Interviewer: What is the target?

Designer: A protein annotated as an antibiotic biosynthesis monooxygenase, from an unclassified gammaproteobacterium. The site spans a helix, neighbouring strands and loops rich in acidic residues.

Interviewer: The target's sequence is: MTVVLEGYIRVPPNEIKTLRYKLQAHIEQTLDEESCLAFEVTQDDHDPGVFHVFEKFVDEEAFNAHQARIKVSEWGAVSKNVIRFYCKRREA

The starting antibody Fv is: VH: EVQLVESGGGLVQPGGSLRLSCAASGLKLKKDAFSWVRQAPGKGLEWVSVFRNPESFKNADSVKGRFTISRDNSKNTLYLQMNSLRAEDTAVYYCARLNFLRGIDVWGQGTTVTVSS VL: DIQMTQSPSSLSASVGDRVTITCRASQSIFYRLNWYQQKPGKAPKLLIYAADILESGVPSRFSGSGSGTDFTLTISSLQPEDFAIYYCQELENSSFKSTFGPGTKVDIK

This is the structural model for those sequences.
Amino acid sequence: MTVVLEGYIRVPPNEIKTLRYKLQAHIEQTLDEESCLAFEVTQDDHDPGVFHVFEKFVDEEAFNAHQARIKVSEWGAVSKNVIRFYCKRREA
Amino acid sequence: EVQLVESGGGLVQPGGSLRLSCAASGLKLKKDAFSWVRQAPGKGLEWVSVFRNPESFKNADSVKGRFTISRDNSKNTLYLQMNSLRAEDTAVYYCARLNFLRGIDVWGQGTTVTVSS
Amino acid sequence: DIQMTQSPSSLSASVGDRVTITCRASQSIFYRLNWYQQKPGKAPKLLIYAADILESGVPSRFSGSGSGTDFTLTISSLQPEDFAIYYCQELENSSFKSTFGPGTKVDIK
Repeated sequence: MTVVLEGYIRVPPNEIKTLRYKLQAHIEQTLDEESCLAFEVTQDDHDPGVFHVFEKFVDEEAFNAHQARIKVSEWGAVSKNVIRFYCKRREA
Repeated sequence: EVQLVESGGGLVQPGGSLRLSCAASGLKLKKDAFSWVRQAPGKGLEWVSVFRNPESFKNADSVKGRFTISRDNSKNTLYLQMNSLRAEDTAVYYCARLNFLRGIDVWGQGTTVTVSS
Repeated sequence: DIQMTQSPSSLSASVGDRVTITCRASQSIFYRLNWYQQKPGKAPKLLIYAADILESGVPSRFSGSGSGTDFTLTISSLQPEDFAIYYCQELENSSFKSTFGPGTKVDIK
């Protein structure tokens, strides 16, 4: 069962520039994970503080390992003021 | 380090077809997004097509229904199938990588397509 | 669709001059504006992204400014290798669709 996470995040206005820069590194690092099937982030065309997120992992164990890595990553450290709005589901 | 190399350009008659290839090195195409951009002789740059994944791709209106972008992950190669070619499709065609932060950050050297009788 | 214009269409300048090129979008694109340099017979090269962020390896004499609809590329002291055509580009974040400006040619005086 693959795991899909889909939704968006809200970044404080004064952190948008910095977090866009850090997001690129986070995307690259996540895509280097063999068990990551998709990791897509797009900044909203009309609200620059909103970033849409789509993530897909081979299974629950892979997703949990990714979440654990984020907690100790540079992205985890710099994104502490980000508000996250996600739905998680399993797919065949 | 990423490199993109286009091939498959040439001379073709109006109504004809060509398939352009873009071979990538220094990355796996599987997870990146890519674009084709063209430049007619003496003219500016024109976006043609974008491919993020098999379920997320789009063509410019000027080529809609005639061009198809696709990716072969086993060959690490992006394709642009061009059908029903017209004189106004004459251009240098560039393959380009897209990333979240920088937009188009890597360009190939281009391949020339000439559509004439 | 978003229309992009550039001004001037061409200019002549001497080495050492300060050069300013403007780009205008038909509607607000926030910071979604890139600048590219293209030399004859070569592929374009990214100079500035997100309106004002310099790409790695690009000389600090290049700078970008602006937001919304009006944007500026500045070369603070023109060098011989800067003679080229400069393009602005808007990019839709959600689709990666884009529109390029018509270009500004910078020639040696």

How should we read the results?

Designer: Every structure and outcome here is predicted, and none is measured. Binder residues carry HC or LC, for heavy or light chain, and unlabelled residues are the target's. Numbering runs sequentially along each chain. Each round is compared with the reference, the best design so far.

Interviewer: What's the verdict on LC glutamate 92 to aspartate?

Designer: Favourable: predicted binding improves, and this becomes the reference. The CDR-L3 side chain is shorter, but its negative charge still lies near Asp45. Elsewhere, HC Leu101 gains Phe51 and loses packing on Arg20, while other packing on Val41 and Pro48 disappears. These contacts don't clearly explain the gain.

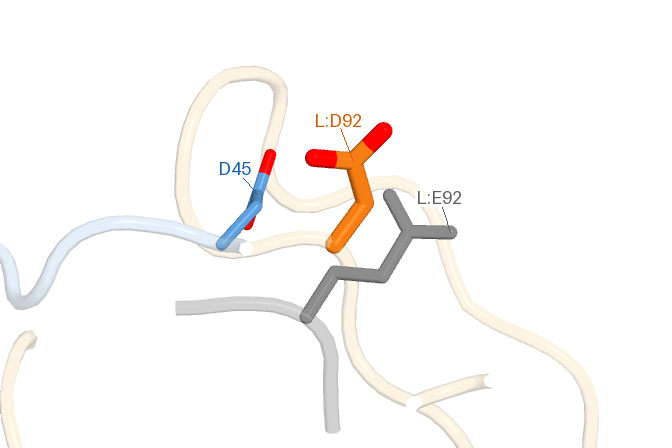
LC glutamate 92 to aspartate beside Asp45, with the old side chain gray, the new one orange and the target blue. Throughout, dashed lines are the polar contacts of just the one model drawn; some don't hold up in repeat predictions, and the text doesn't count them.

Interviewer: Assume LC phenylalanine 30 to isoleucine and LC asparagine 93 to serine are introduced. Is binding predicted to drop?

Designer: Yes, sharply, so neither is kept. In the reference, LC Phe30 in CDR-L1 rests on His46, while LC Asn93 in CDR-L3 hydrogen-bonds to the Gln43 backbone and, through its own backbone, to Asp45. The variant has no reliable placement, and this round cannot divide the blame.

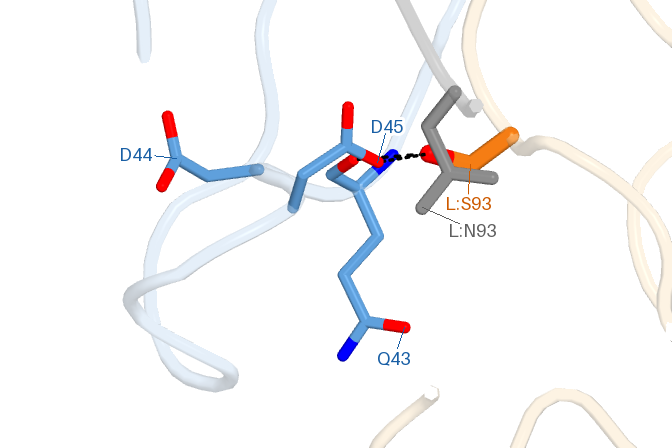
LC asparagine 93 to serine, with Gln43, Asp44 and Asp45.

Interviewer: Should LC asparagine 93 to serine go into affinity maturation on its own?

Designer: No; it is predicted to undermine binding, so the reference stays. Again no convincing complex emerges. Serine may be too short to reach the Gln43 backbone as asparagine does.

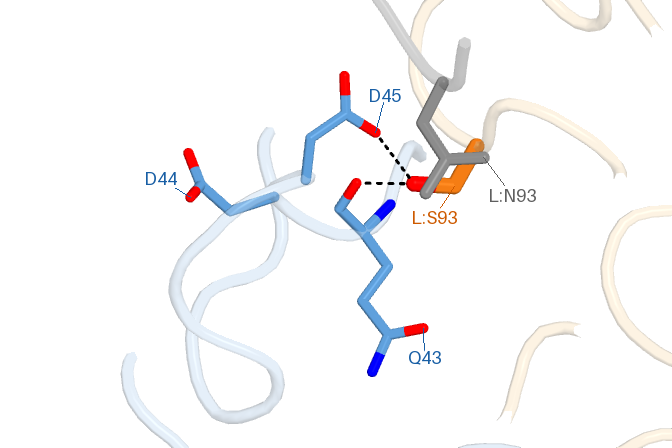
LC asparagine 93 to serine, near Gln43 and Asp45.

Interviewer: How do HC aspartate 32 to tyrosine and HC leucine 101 to phenylalanine fare?

Designer: Favourably: modelled binding improves, and both are carried forward. In CDR-H1, the aspartate has no lasting contact, whereas the tyrosine lies against Leu31. In CDR-H3, the leucine touches Leu23, Ile27 and Phe51, with a backbone hydrogen bond to Arg20. The phenylalanine instead spreads over Arg20, Leu23, Gln24 and Ile27 on the helix. HC Arg102 also gains a salt bridge with Glu28. Both rings plausibly cover nonpolar surface, but neither can be credited alone.

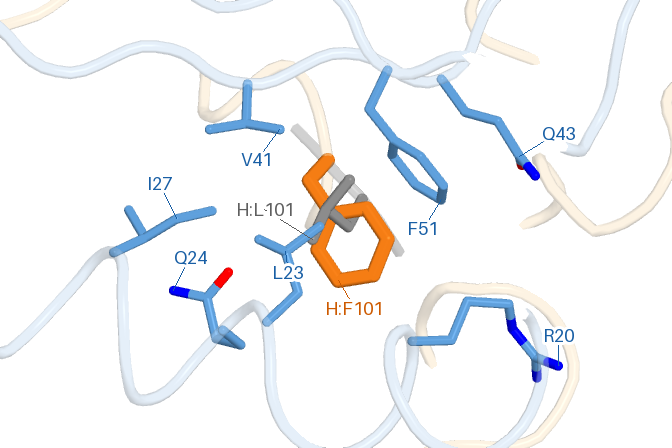
HC leucine 101 to phenylalanine, with Arg20, Leu23, Gln24, Ile27 and Phe51.

Interviewer: Suppose we add HC phenylalanine 101 to tyrosine and LC arginine 32 to lysine. Is binding expected to fall?

Designer: No, it's predicted to rise, and the pair joins the reference. Tyrosine keeps the ring's helix contacts and adds a hydrogen bond to the Arg20 backbone. The CDR-L1 lysine no longer presses against Asp45, but retains the salt bridge to it and the packing on Gln43. The added hydrogen bond is a plausible cause, though it isn't isolated.

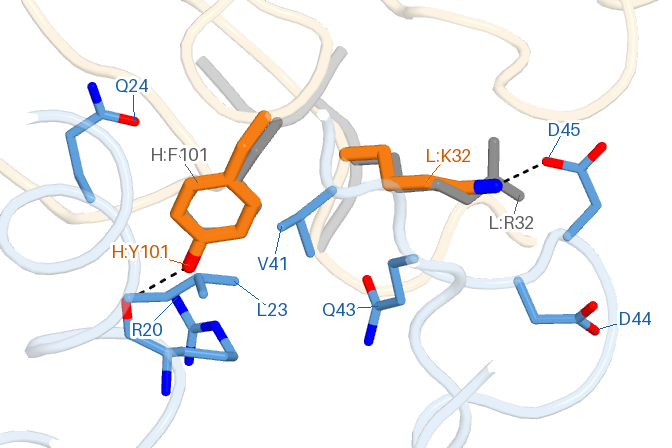
HC phenylalanine 101 to tyrosine and LC arginine 32 to lysine, with Arg20, Gln24, Gln43 and Asp45.

Interviewer: Should LC phenylalanine 30 to glutamine and LC tyrosine 31 to aspartate go in?

Designer: No; predicted binding suffers badly, and both are dropped. The phenylalanine covers Asp45, His46 and Pro48, while glutamine keeps only Pro48. The aspartate replaces tyrosine's packing on Arg20 with a salt bridge. The binder also shifts, costing HC Lys31 its backbone hydrogen bonds to Leu31 and Cys36. The new charge pair apparently cannot offset those losses.

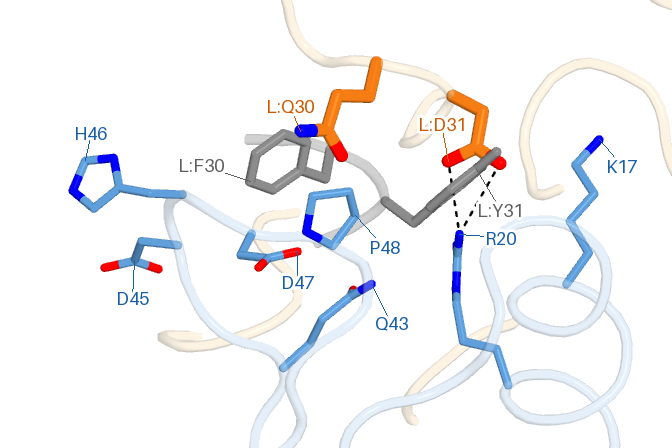
LC phenylalanine 30 to glutamine and LC tyrosine 31 to aspartate, with Arg20, Asp45, His46 and Pro48.

Interviewer: What's the verdict on LC phenylalanine 30 to isoleucine by itself?

Designer: Favourable: computed binding improves, giving a new reference. Isoleucine keeps His46 and Pro48 and trades Asp45 for Gln43, so a compact hydrophobic group seems to suit this loop. It was part of a losing pair earlier, but with a harmful partner and in a different background.

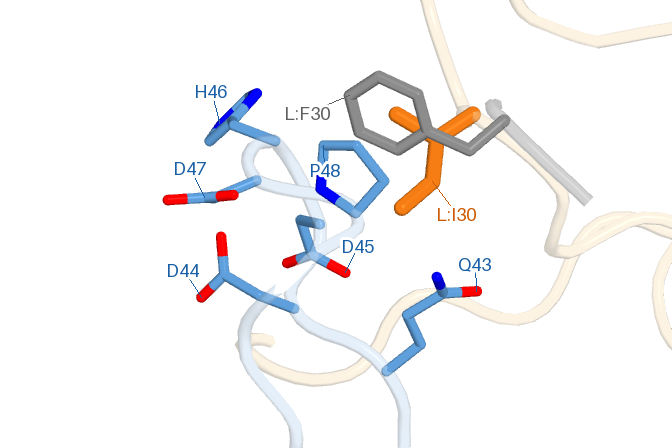
LC phenylalanine 30 to isoleucine, with Gln43, Asp45, His46 and Pro48.

Interviewer: Assume LC serine 94 to asparagine is introduced. Is binding predicted to drop?

Designer: No, it's predicted to stay about level, and serine remains. Either residue at this CDR-L3 position hydrogen-bonds to Asp45 through both backbone and side chain, so the amide seems to add nothing.

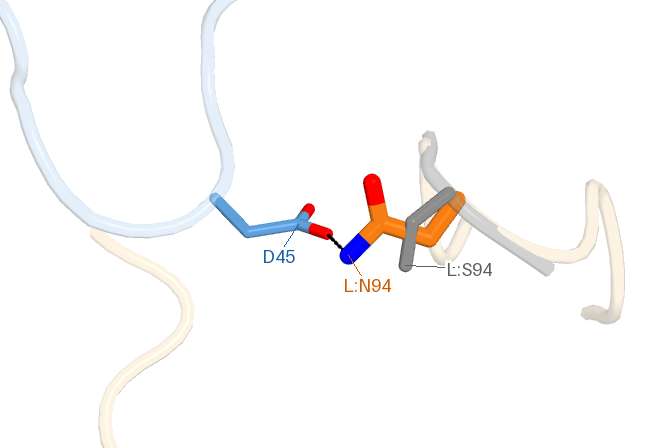
LC serine 94 to asparagine, with Asp45.

Interviewer: Does HC arginine 102 to glycine belong in the matured antibody?

Designer: No; modelled binding falls steeply, so arginine stays. This CDR-H3 residue lies along Gln24 and pairs with Glu28, and glycine can do neither. HC Phe100 moves its contacts from Glu40 toward the helix, and HC Arg52 loses its salt bridge with Glu40. Removing the side chain, and perhaps loosening the loop, appears to disturb both charge pairs.

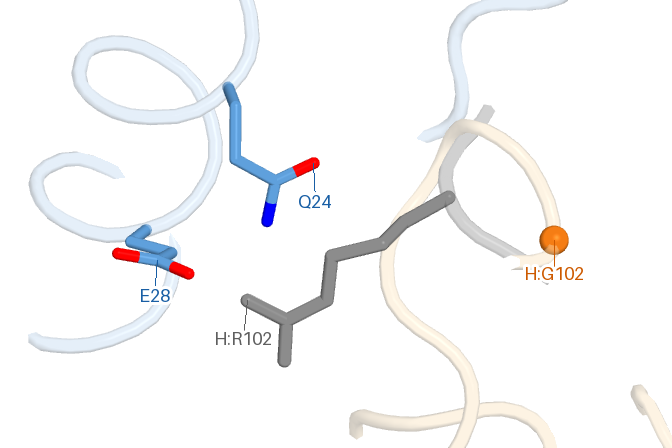
HC arginine 102 to glycine, with Gln24 and Glu28.

Interviewer: What about HC tyrosine 101 to isoleucine with LC aspartate 52 to lysine?

Designer: Very unfavourable, with much weaker predicted binding, so the reference holds. No dependable pose is found. Isoleucine lacks the ring and hydroxyl that engage the helix. In CDR-L2, the aspartate pairs with Arg20 and hydrogen-bonds to Tyr21, and lysine could repel Arg20. Either substitution might be responsible.

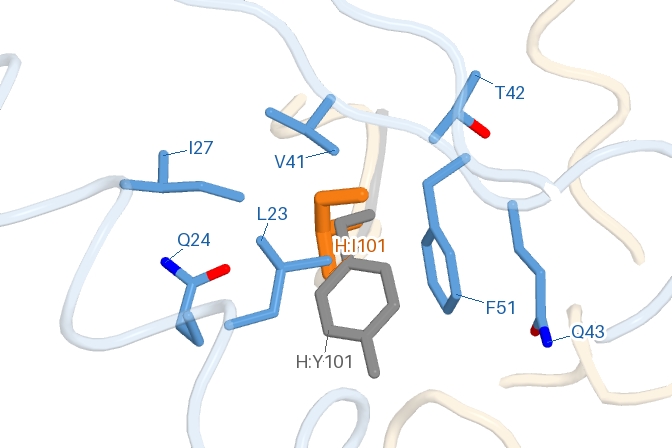
HC tyrosine 101 to isoleucine, laid onto the earlier design's pose, with Leu23, Gln24 and Ile27.

Interviewer: Take LC alanine 50 to leucine and LC asparagine 93 to tyrosine. Is binding expected to drop?

Designer: Yes, greatly, and neither is kept. The CDR-L2 leucine preserves alanine's backbone hydrogen bond to Arg20. The tyrosine keeps asparagine's contacts with Thr42 and Asp45 and adds His52. Packing grows elsewhere too, though HC Lys31 no longer rests on Leu31. The contacts don't account for so large a predicted loss.

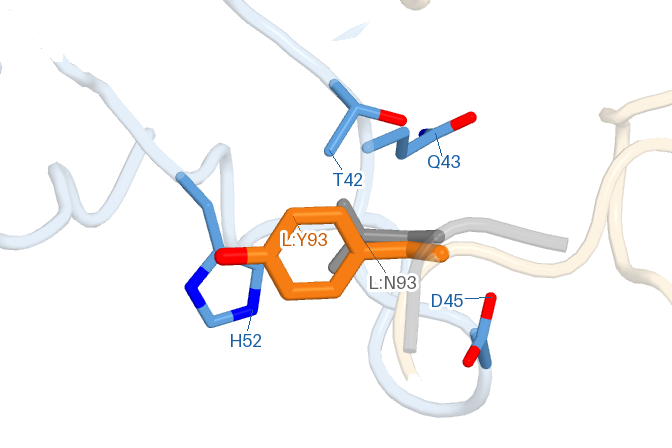
LC asparagine 93 to tyrosine, with Thr42, Asp45 and His52.

Interviewer: Should HC arginine 52 to leucine and LC lysine 32 to tyrosine be adopted?

Designer: No; they are predicted to weaken binding severely, and the reference stands. The CDR-H2 arginine forms a salt bridge with Glu40, and the lysine forms one with Asp45 while hydrogen-bonding to the Gln43 backbone. The variant cannot be placed with confidence. Losing both positive charges opposite an acidic surface is the likely reason, though their shares are unknown.

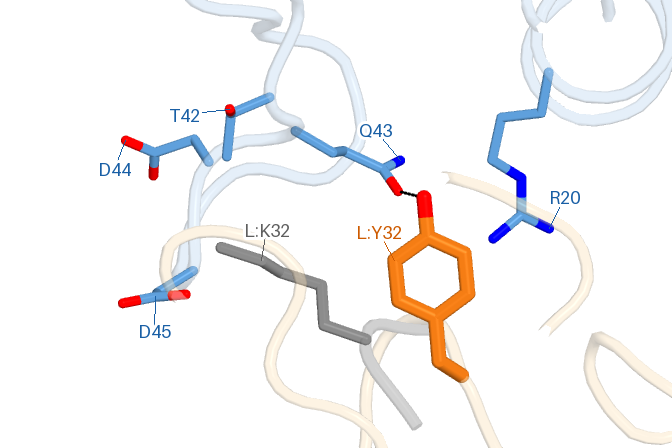
LC lysine 32 to tyrosine, with Gln43, Asp44 and Asp45.

Interviewer: What's the verdict on LC aspartate 92 to asparagine?

Designer: Neutral. Predicted binding is essentially unchanged, so aspartate stays. Asparagine removes the like charge near Asp45 and only grazes that residue, while HC Phe100 swaps a backbone hydrogen bond to Thr42 for packing. The repulsion may cost little, and glutamate's poorer showing could reflect its length.

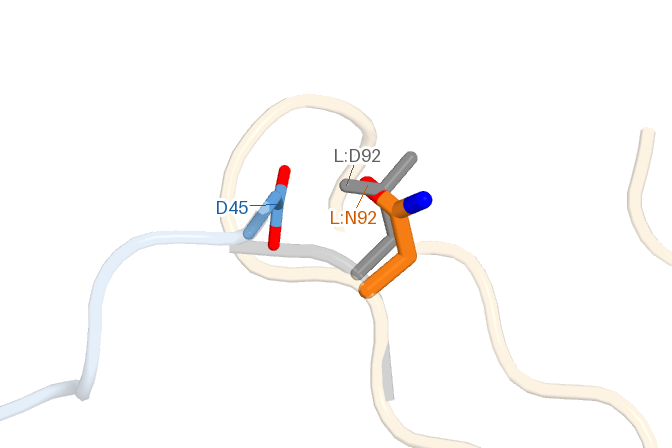
LC aspartate 92 to asparagine, with Asp45.

Interviewer: Assume HC arginine 102 to glycine comes with LC isoleucine 30 to phenylalanine. Is binding predicted to drop?

Designer: Yes, heavily, and both are discarded. The arginine's link to Glu28 is removed, the isoleucine on Gln43, His46 and Pro48 is replaced, and no trustworthy complex results. That fits the separate comparisons, which favour arginine and isoleucine.

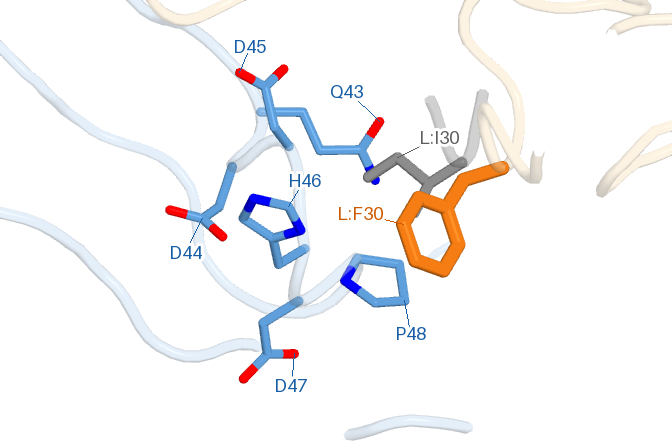
LC isoleucine 30 to phenylalanine, with Gln43, His46 and Pro48.

Interviewer: Should HC tyrosine 32 to phenylalanine go into affinity maturation?

Designer: Optional; predicted binding seems unaffected, and tyrosine is retained. Tyrosine lies against Leu31, while phenylalanine only brushes it, suggesting that neither the hydroxyl nor tight contact is essential here.

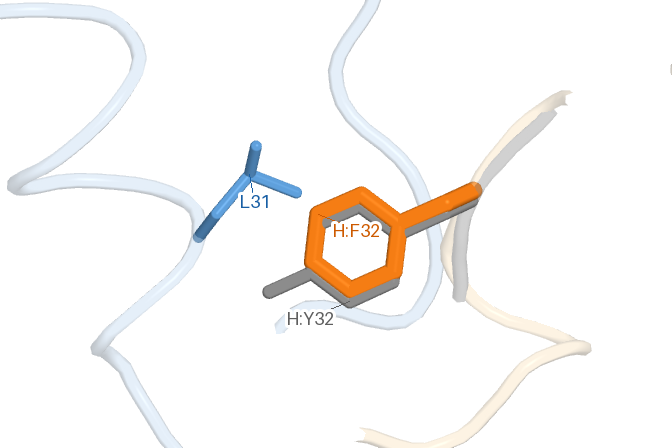
HC tyrosine 32 to phenylalanine, with Leu31.

Interviewer: Which design comes out best overall?

Designer: The reference from round seven, with HC Tyr32, HC Tyr101, LC Ile30, LC Lys32 and LC Asp92. Its modelled interface is confident, and it is predicted to bind far better than the start.

Its sequence is: VH: EVQLVESGGGLVQPGGSLRLSCAASGLKLKKYAFSWVRQAPGKGLEWVSVFRNPESFKNADSVKGRFTISRDNSKNTLYLQMNSLRAEDTAVYYCARLNFYRGIDVWGQGTTVTVSS VL: DIQMTQSPSSLSASVGDRVTITCRASQSIIYKLNWYQQKPGKAPKLLIYAADILESGVPSRFSGSGSGTDFTLTISSLQPEDFAIYYCQELDNSSFKSTFGPGTKVDIK

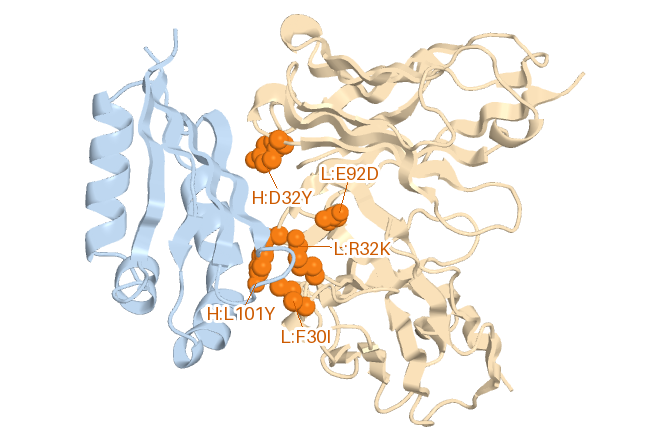
The whole final complex, with the target pale blue, the binder pale orange and side chains that differ from the start as orange spheres.

Interviewer: So what does this target want from a binder?

Designer: The predictions favour positive side chains facing its acids: HC Arg102 at Glu28 and, on evidence less well isolated, HC Arg52 at Glu40 and LC Lys32 at Asp45. On the helix, they favour an aromatic at HC 101, with tyrosine reaching the Arg20 backbone, and LC Asp52 and LC Tyr31 beside Arg20, though all were changed only in pairs. HC Lys31 holds the backbone around Leu31, next to either ring at HC 32.

Around the Asp45 loop, they favour a compact hydrophobe at LC 30, asparagine at LC 93, and aspartate or asparagine at LC 92. Serine and asparagine serve about equally at LC 94.

They argue against glycine at HC 102, serine at LC 93, stripping out the charge pairs, and making CDR-L1 polar at positions 30 and 31 together. An added contact or salt bridge is no guarantee of better predicted binding.